User: The target is dihydrolipoamide acyltransferase from an unclassified Mycobacterium: MPFVYKIKIPKLGMAVEAATLSAWLVEDGQTIAAGEPLYVAATDKVDQEITSPVSGVVKLIGVVEENYPAGTLIAEITAQ

The starting binder is an antibody Fv: VH: QVQLQESGPGLVAPSQSLSITCTVSGFSLTKYRVNWVRQPPGKGLEWLGMITIKGKTKYNSALKSRLSISKDNSKSQVFLKMNSLHTDDTARYYCARVKLLSMDYWGQGTTLTVSS VL: DIVLTQSPASLSASVGETVTITCRASGNNRRNLAWYQQKQGKSPQLLVYYASRLADGVPSRFSGSGSGTQYSLKINSLQPDDFGSYYCQHYKFGPWTFGGGTKLEIK

Folding the sequences together gives this model.
Amino acid sequence: MPFVYKIKIPKLGMAVEAATLSAWLVEDGQTIAAGEPLYVAATDKVDQEITSPVSGVVKLIGVVEENYPAGTLIAEITAQ
Amino acid sequence: QVQLQESGPGLVAPSQSLSITCTVSGFSLTKYRVNWVRQPPGKGLEWLGMITIKGKTKYNSALKSRLSISKDNSKSQVFLKMNSLHTDDTARYYCARVKLLSMDYWGQGTTLTVSS
Amino acid sequence: DIVLTQSPASLSASVGETVTITCRASGNNRRNLAWYQQKQGKSPQLLVYYASRLADGVPSRFSGSGSGTQYSLKINSLQPDDFGSYYCQHYKFGPWTFGGGTKLEIK
């Protein structure tokens, strides 16, 4: 039974409540390995590269250049 | 499907201005950034600038005072303008779609010759 | 700005050989590096992004590697269609910069 892992915009600092989704580093439907770079999130100060926590097939939900509150669902990864 | 096509004047005199139009199809300018790149004859590639999804621009710092990039999302067009042309601006000019922090589709390019 | 230095500037090789082209960045590039192929008279085409990820439709005989300031593109089993110029390119949300290019010639 496949497990669907929810990928959410992280809280990048104590006072940082949102981040911009600056880029996807994979295509929708691509298979990604755990630890591979998945996307770039940006704040006022820095871009941060975020890696996948699991291996699986990616479904992209978030839109590039949109600003999202921390905790917003932006992708799902279906593990086997 | 994804296509970019540049259209420009071909030949321009020094000190005049360049306008090139990049017409895109198969994707929306509301979802992808676009770069401009040029290549002088027999030489390498030079980045000119970018227009973002939300219409913000960034420019090559050496050329910034002479460049202007804009777009019309509804017409699927991106525009490059360059003022005060020199013979050194003779090059092939490309537009390219930005995806995955790279340029995955390029136009065929249009040649600009700056000559008296 | 990051300066990219490619080597060699030109290279001759035979069909079936394996070649490696290098790109050195003047500062830590954090794998924000792409490789492009340009055949004579044609537009550049994306081969590799994020240092090591193959673009869609690129044969697996192409591979990119590297981190920090040192990056390379390897082409296994050269085919006739692989000859042309190769460029590395840095991106960090602008400005973008290109290496000087490597011309790969048959022989």

Where do they meet?

Expert: The Fv covers strands and loops where hydrophobic target residues such as L25, V40 and V64 lie among acidic E27, D47, E49, E65 and E66. Binder residues carry HC or LC for heavy or light chain, target residues have no prefix, and numbering is sequential along each chain. All structures and binding effects here are computed, and only experiments could confirm them.

User: What does HC K54N/LC F93N do?

Expert: HC K54, in CDR-H2, forms a salt bridge with E66 and a backbone hydrogen bond to E65. LC F93, in CDR-L3, rests against S22, V40 and D47. Predicted binding is much weaker. The mutant cannot be placed reliably, so lost charge pairing and lost aromatic packing are only possible explanations.

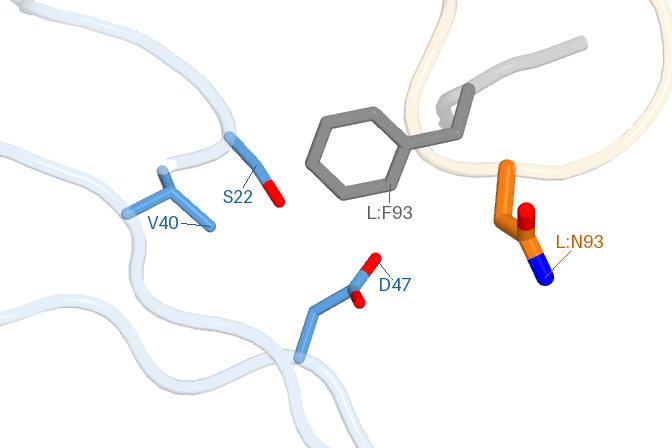
LC F93N is overlaid on the earlier pose near S22, V40 and D47, with the old side chain gray, the new orange and target residues blue. In every panel, a dashed line is a polar contact in that particular model; the text goes by what most predictions agree on, which may be fewer bonds.

User: And HC R33L/LC Y91K?

Expert: HC R33, in CDR-H1, pairs with E65 and hydrogen-bonds to the S22 backbone, while LC Y91 has no lasting contact. Computed binding goes up, making this the best design so far. The pose shifts, HC L33 lies against V64 and E65, and LC K91 takes over the E65 salt bridge. The mutations may complement each other, one adding nonpolar contact as the other replaces the charge.

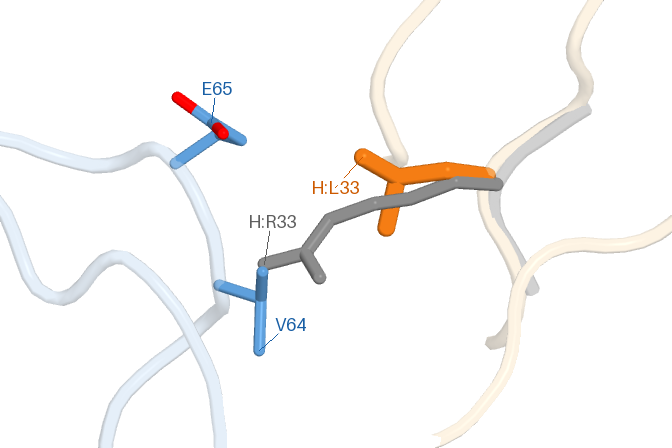
HC R33L is shown by V64 and E65, with the old binder overlaid on the new pose.

User: What about adding HC L100I/LC R30K/LC Y50G/LC K91R?

Expert: HC L100, in CDR-H3, touches L25 and V26. LC R30 pairs with D47, and LC K91 with E65. LC Y50, in CDR-L2, covers L25 and P37 and hydrogen-bonds to E49. This mutant is a poorer predicted binder. In a shifted pose, HC I100 keeps its packing, but both salt bridges disappear and LC G50 loses hold of the target. Those losses probably outweigh new hydrogen bonds from CDR-H2 to E65.

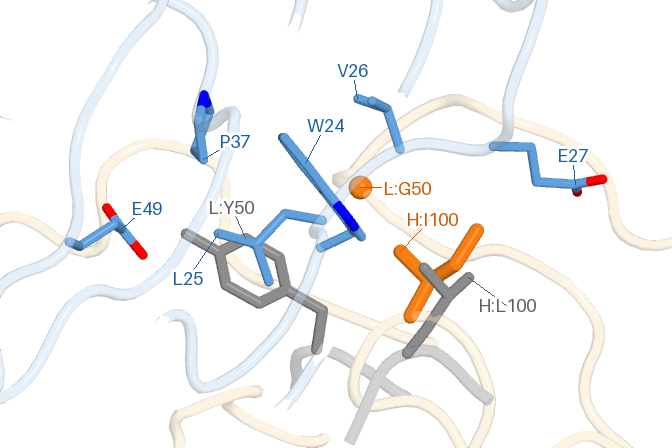
HC L100I/LC Y50G is shown with L25, V26, E27, P37 and E49.

User: How does HC L33S/LC Y50L fare?

Expert: HC L33 contacts V64 and E65, and LC Y50 spans L25, P37 and E49. Computed binding goes down sharply, and no dependable pose emerges. Serine offers less nonpolar surface and leucine lacks tyrosine's hydroxyl, so either could contribute.

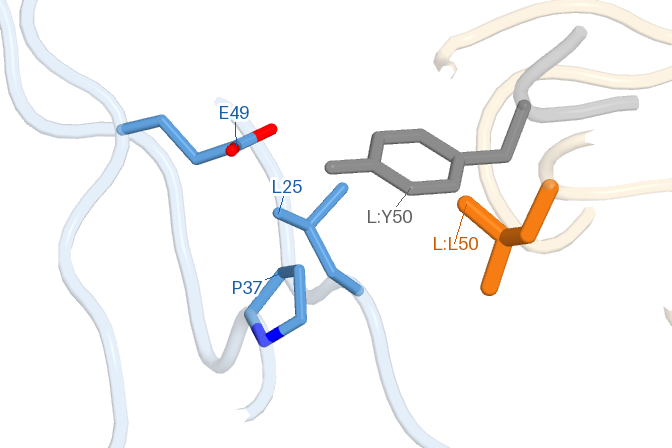
LC Y50L is shown with L25, P37 and E49.

User: What happens with HC K56R/HC L101Y?

Expert: HC K56 forms a salt bridge with E66, and HC L101 sits against A23. Predicted binding is greatly reduced. There is no trustworthy pose to inspect. Tyrosine may be too bulky beside A23, though arginine's different shape could also matter.

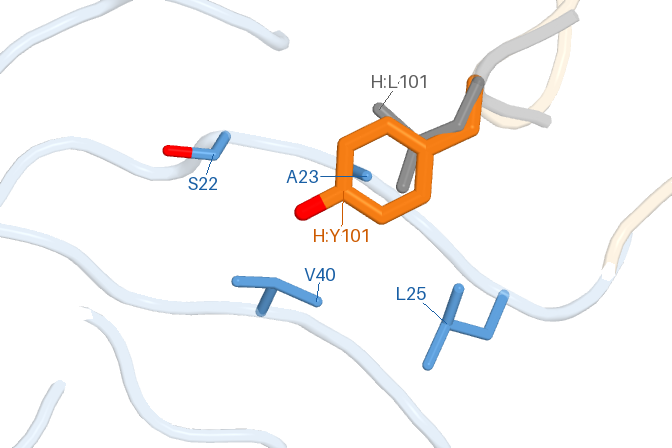
HC L101Y is shown with S22, A23, L25 and V40.

User: And HC T52N/LC R30S?

Expert: HC T52 touches E65, while LC R30, in CDR-L1, engages both the charge and the backbone of D47. Predicted binding is improved, and both mutations are kept. HC N52 hydrogen-bonds to E66 and the V64 backbone, while LC S30 only grazes E49. Hydrogen bonds also appear from LC K91 to S22 and from the LC F93 backbone to D47, plausibly helping repay the lost salt bridges of LC R30 and HC K56.

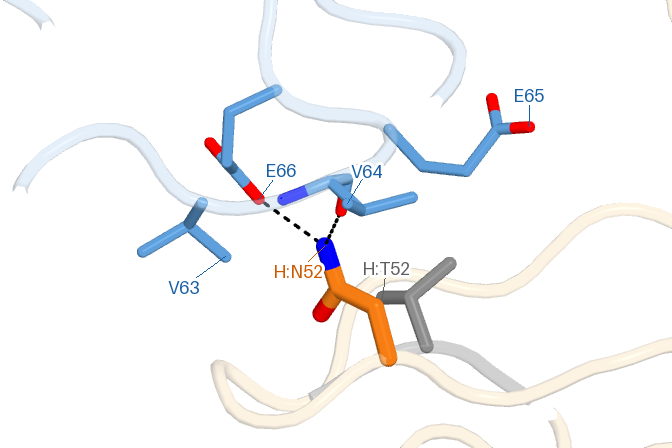
HC T52N is shown with V63, V64, E65 and E66.

User: What does HC L33V/HC L100M do?

Expert: HC L33 now only brushes V64 and E65, and HC L100 lies along L25, V26 and E27. Predicted binding is weaker. Methionine keeps the same partners, and valine remains marginal. Elsewhere, LC K91 loses its S22 bond and LC F93 leaves K45 and V46, suggesting an indirect cost.

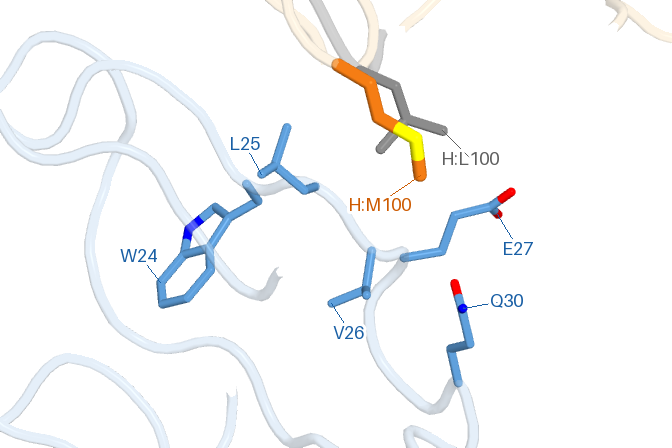
HC L100M is shown with W24, L25, V26 and E27.

User: And HC L33V/HC N52T?

Expert: HC L33 is at the edge of contact, while HC N52 bonds to E66 and the V64 backbone. Computed binding goes down. Threonine touches E65 without those bonds, and the links from LC K91 to S22 and LC F93 to D47 vanish too. The restored salt bridge between HC K56 and E66 apparently cannot compensate.

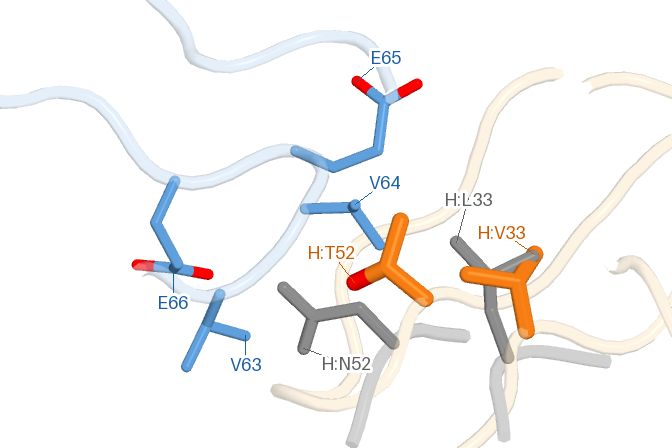
HC L33V/HC N52T is shown with V63, V64, E65 and E66.

User: What about HC I53L/LC N32F?

Expert: HC I53 rests on V63, and LC N32 skims L25, V40 and E49. The result is a poorer predicted binder. Leucine retains V63 and phenylalanine settles against L25 and V40, but the hydrogen bonds from LC K91 to S22 and LC F93 to D47 are lost. The ring may gain its packing at the expense of neighboring CDR-L3.

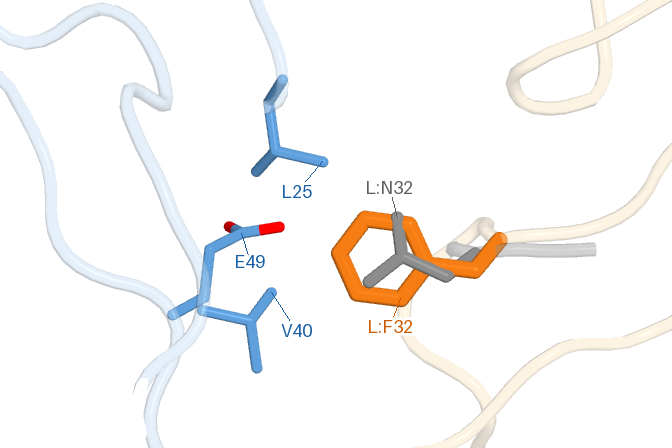
LC N32F is shown with L25, V40 and E49.

User: How does HC L100M/LC P95L compare?

Expert: HC L100 contacts L25, V26 and E27, whereas LC P95 has no consistent target partner. Predicted binding is stronger, giving a new best design so far. HC M100 covers L25 and V26, and LC L95 stays out of contact. HC L33 regains V64, LC Y50 regains L25, and LC K91 switches to the S22 backbone. Since HC L100M also appears in a poorer mutant, removing proline may help by letting CDR-L3 adjust, but that is not isolated.

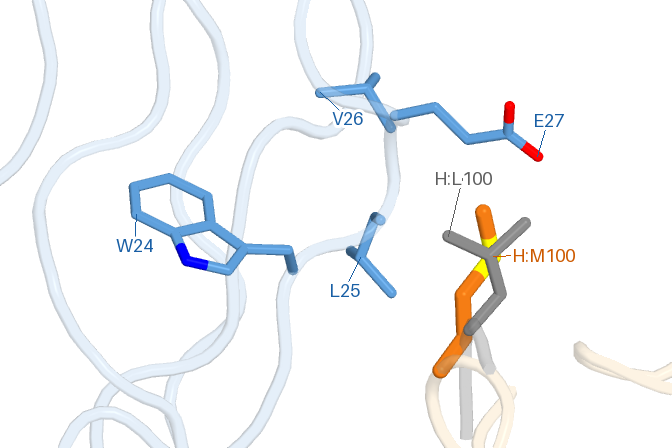
HC L100M is shown beside W24, L25, V26 and E27.

User: What happens with HC K58Q/HC K99M/LC N32Y/LC K92R?

Expert: HC K58 pairs with E65, HC K99 grazes E27, LC N32 has no stable contact, and LC K92 leans on D47. Predicted binding is reduced. LC Y32 reaches V40 and D47, and LC R92 forms a salt bridge with D47. However, HC Q58 cannot keep the E65 bridge, and LC F93 loses its D47 bond. Removing positive charges near this acidic surface may outweigh the gains.

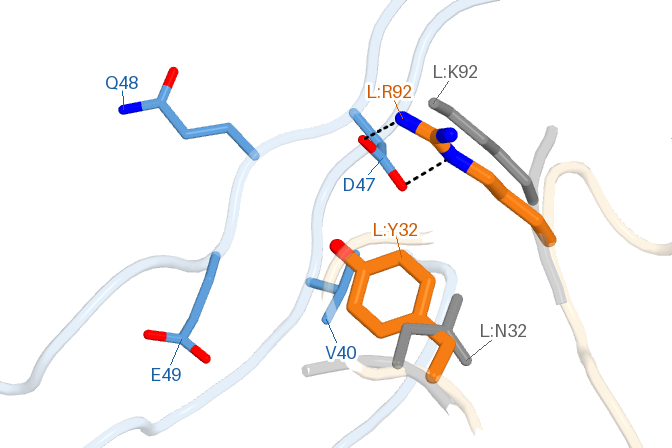
LC N32Y/LC K92R is shown with V40, D47, Q48 and E49.

User: And HC L33F/LC G94A?

Expert: HC L33 sits against V64, and LC G94 scarcely reaches E65. Computed binding goes down. Both replacements keep much the same contacts, which explains little, though HC K58 loses its E65 salt bridge.

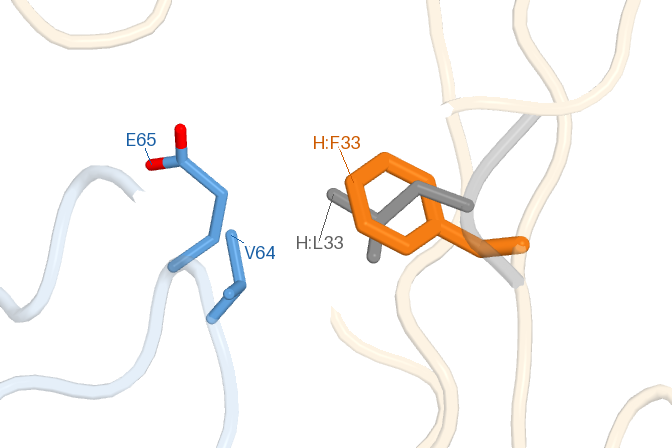
HC L33F is shown with V64 and E65.

User: What does HC L33V/HC N52T/LC K92R/LC G94I do?

Expert: HC L33 touches V64, HC N52 bonds to V64 and E66, LC K92 contacts D47, and LC G94 brushes E65. This mutant is a better predicted binder, and all four mutations carry forward. LC R92 pairs with D47, lies along K45 and V46, and hydrogen-bonds to the backbone of T43, D44 and K45. HC T52 touches E65, while HC V33 and LC I94 make only glancing contact.

Arginine's broad guanidinium group suits a loop offering backbone oxygens beside an acid, and may offset the HC pair that is unfavorable alone. Yet LC K92R also occurs in a poorer mutant without those backbone bonds, so its benefit seems to depend on context, perhaps including LC I94.

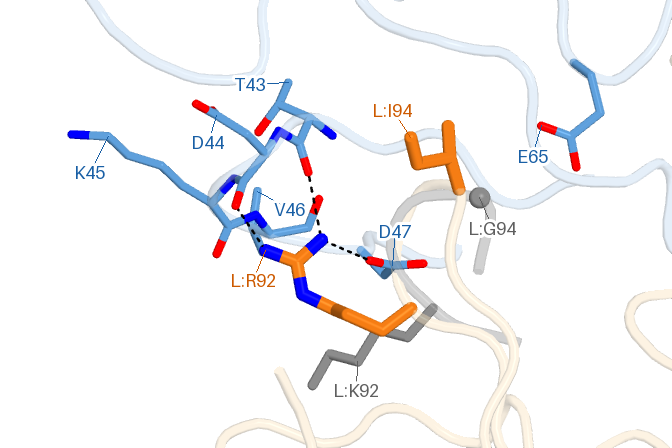
LC K92R/LC G94I is shown with T43, D44, K45, V46, D47 and E65.

User: What about LC Y50D/LC I94L?

Expert: LC Y50 covers L25 and V40 and hydrogen-bonds to E49, while LC I94 skims E65. Predicted binding is far weaker. LC L94 stays peripheral, but LC D50 puts a negative charge beside E49. Repulsion and the missing ring are the likely causes.

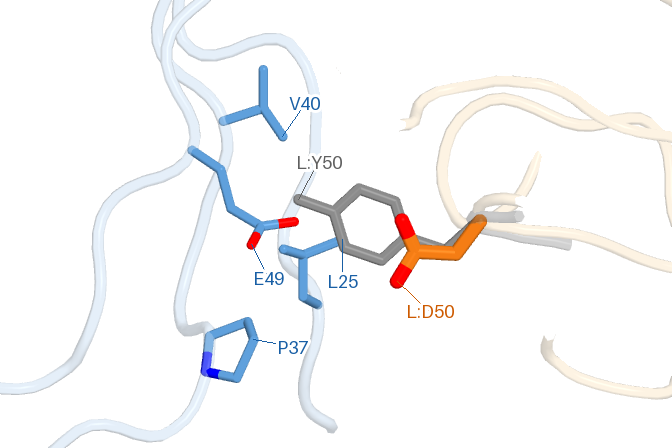
LC Y50D is shown with L25, P37, V40 and E49.

User: And LC R53Y/LC R92N?

Expert: LC R53 hydrogen-bonds to the L25 backbone, and LC R92 engages the stretch from T43 to D47. Predicted binding is reduced. LC Y53 merely brushes P37, LC N92 hardly reaches D47, and LC F93 loses its D47 bond. Neither neutral replacement appears able to reproduce arginine's interactions.

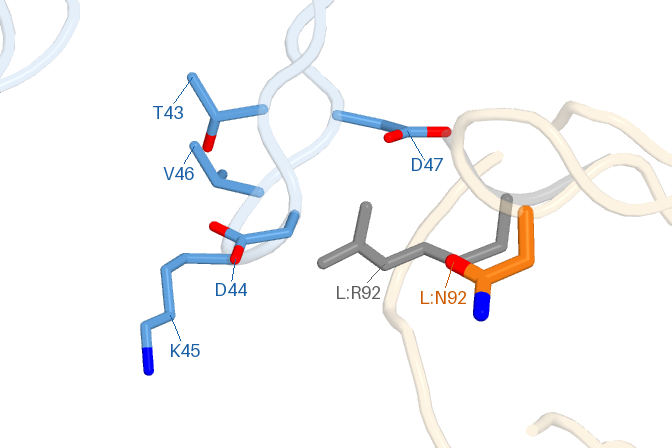
LC R92N is shown with T43, D44, K45, V46 and D47.

User: Which design is best overall?

Expert: It is the one carrying HC R33V/HC L100M/LC R30S/LC Y91K/LC K92R/LC G94I/LC P95L, with HC T52 restored. Its predicted binding is far stronger than that of the starting design.

Its sequence is: VH: QVQLQESGPGLVAPSQSLSITCTVSGFSLTKYVVNWVRQPPGKGLEWLGMITIKGKTKYNSALKSRLSISKDNSKSQVFLKMNSLHTDDTARYYCARVKMLSMDYWGQGTTLTVSS VL: DIVLTQSPASLSASVGETVTITCRASGNNSRNLAWYQQKQGKSPQLLVYYASRLADGVPSRFSGSGSGTQYSLKINSLQPDDFGSYYCQHKRFILWTFGGGTKLEIK

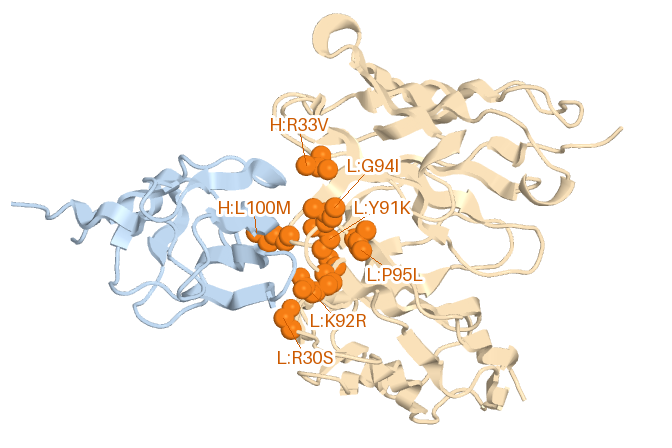
The final complex is shown with the target pale blue, the binder pale orange and side chains that differ from the start as orange spheres.

User: What does this target want from a binder?

Expert: The predictions favor positive side chains facing the target's acids: HC K99 at E27, HC K56 at E66, LC K91 at E65 and LC R92 at D47, where arginine can also bond to the adjacent loop backbone. LC R53 adds a bond to the L25 backbone.

They also favor aliphatic packing, with HC M100 on L25 and V26, HC L101 on A23 and V40, and HC I53 on V63. Aromatic LC F93 covers A42 to D44, and LC Y50 supplies both a ring for L25 and V40 and a hydroxyl for E49.

Every mutant replacing LC Y50 has weaker predicted binding, and an acid there looks especially unsuitable. Aromatics at HC 33, HC 101 and LC 32, and the removal of lysines from CDR-H2, also appear only in poorer predicted binders. Because these mutations all come in combinations, each preference remains an inference.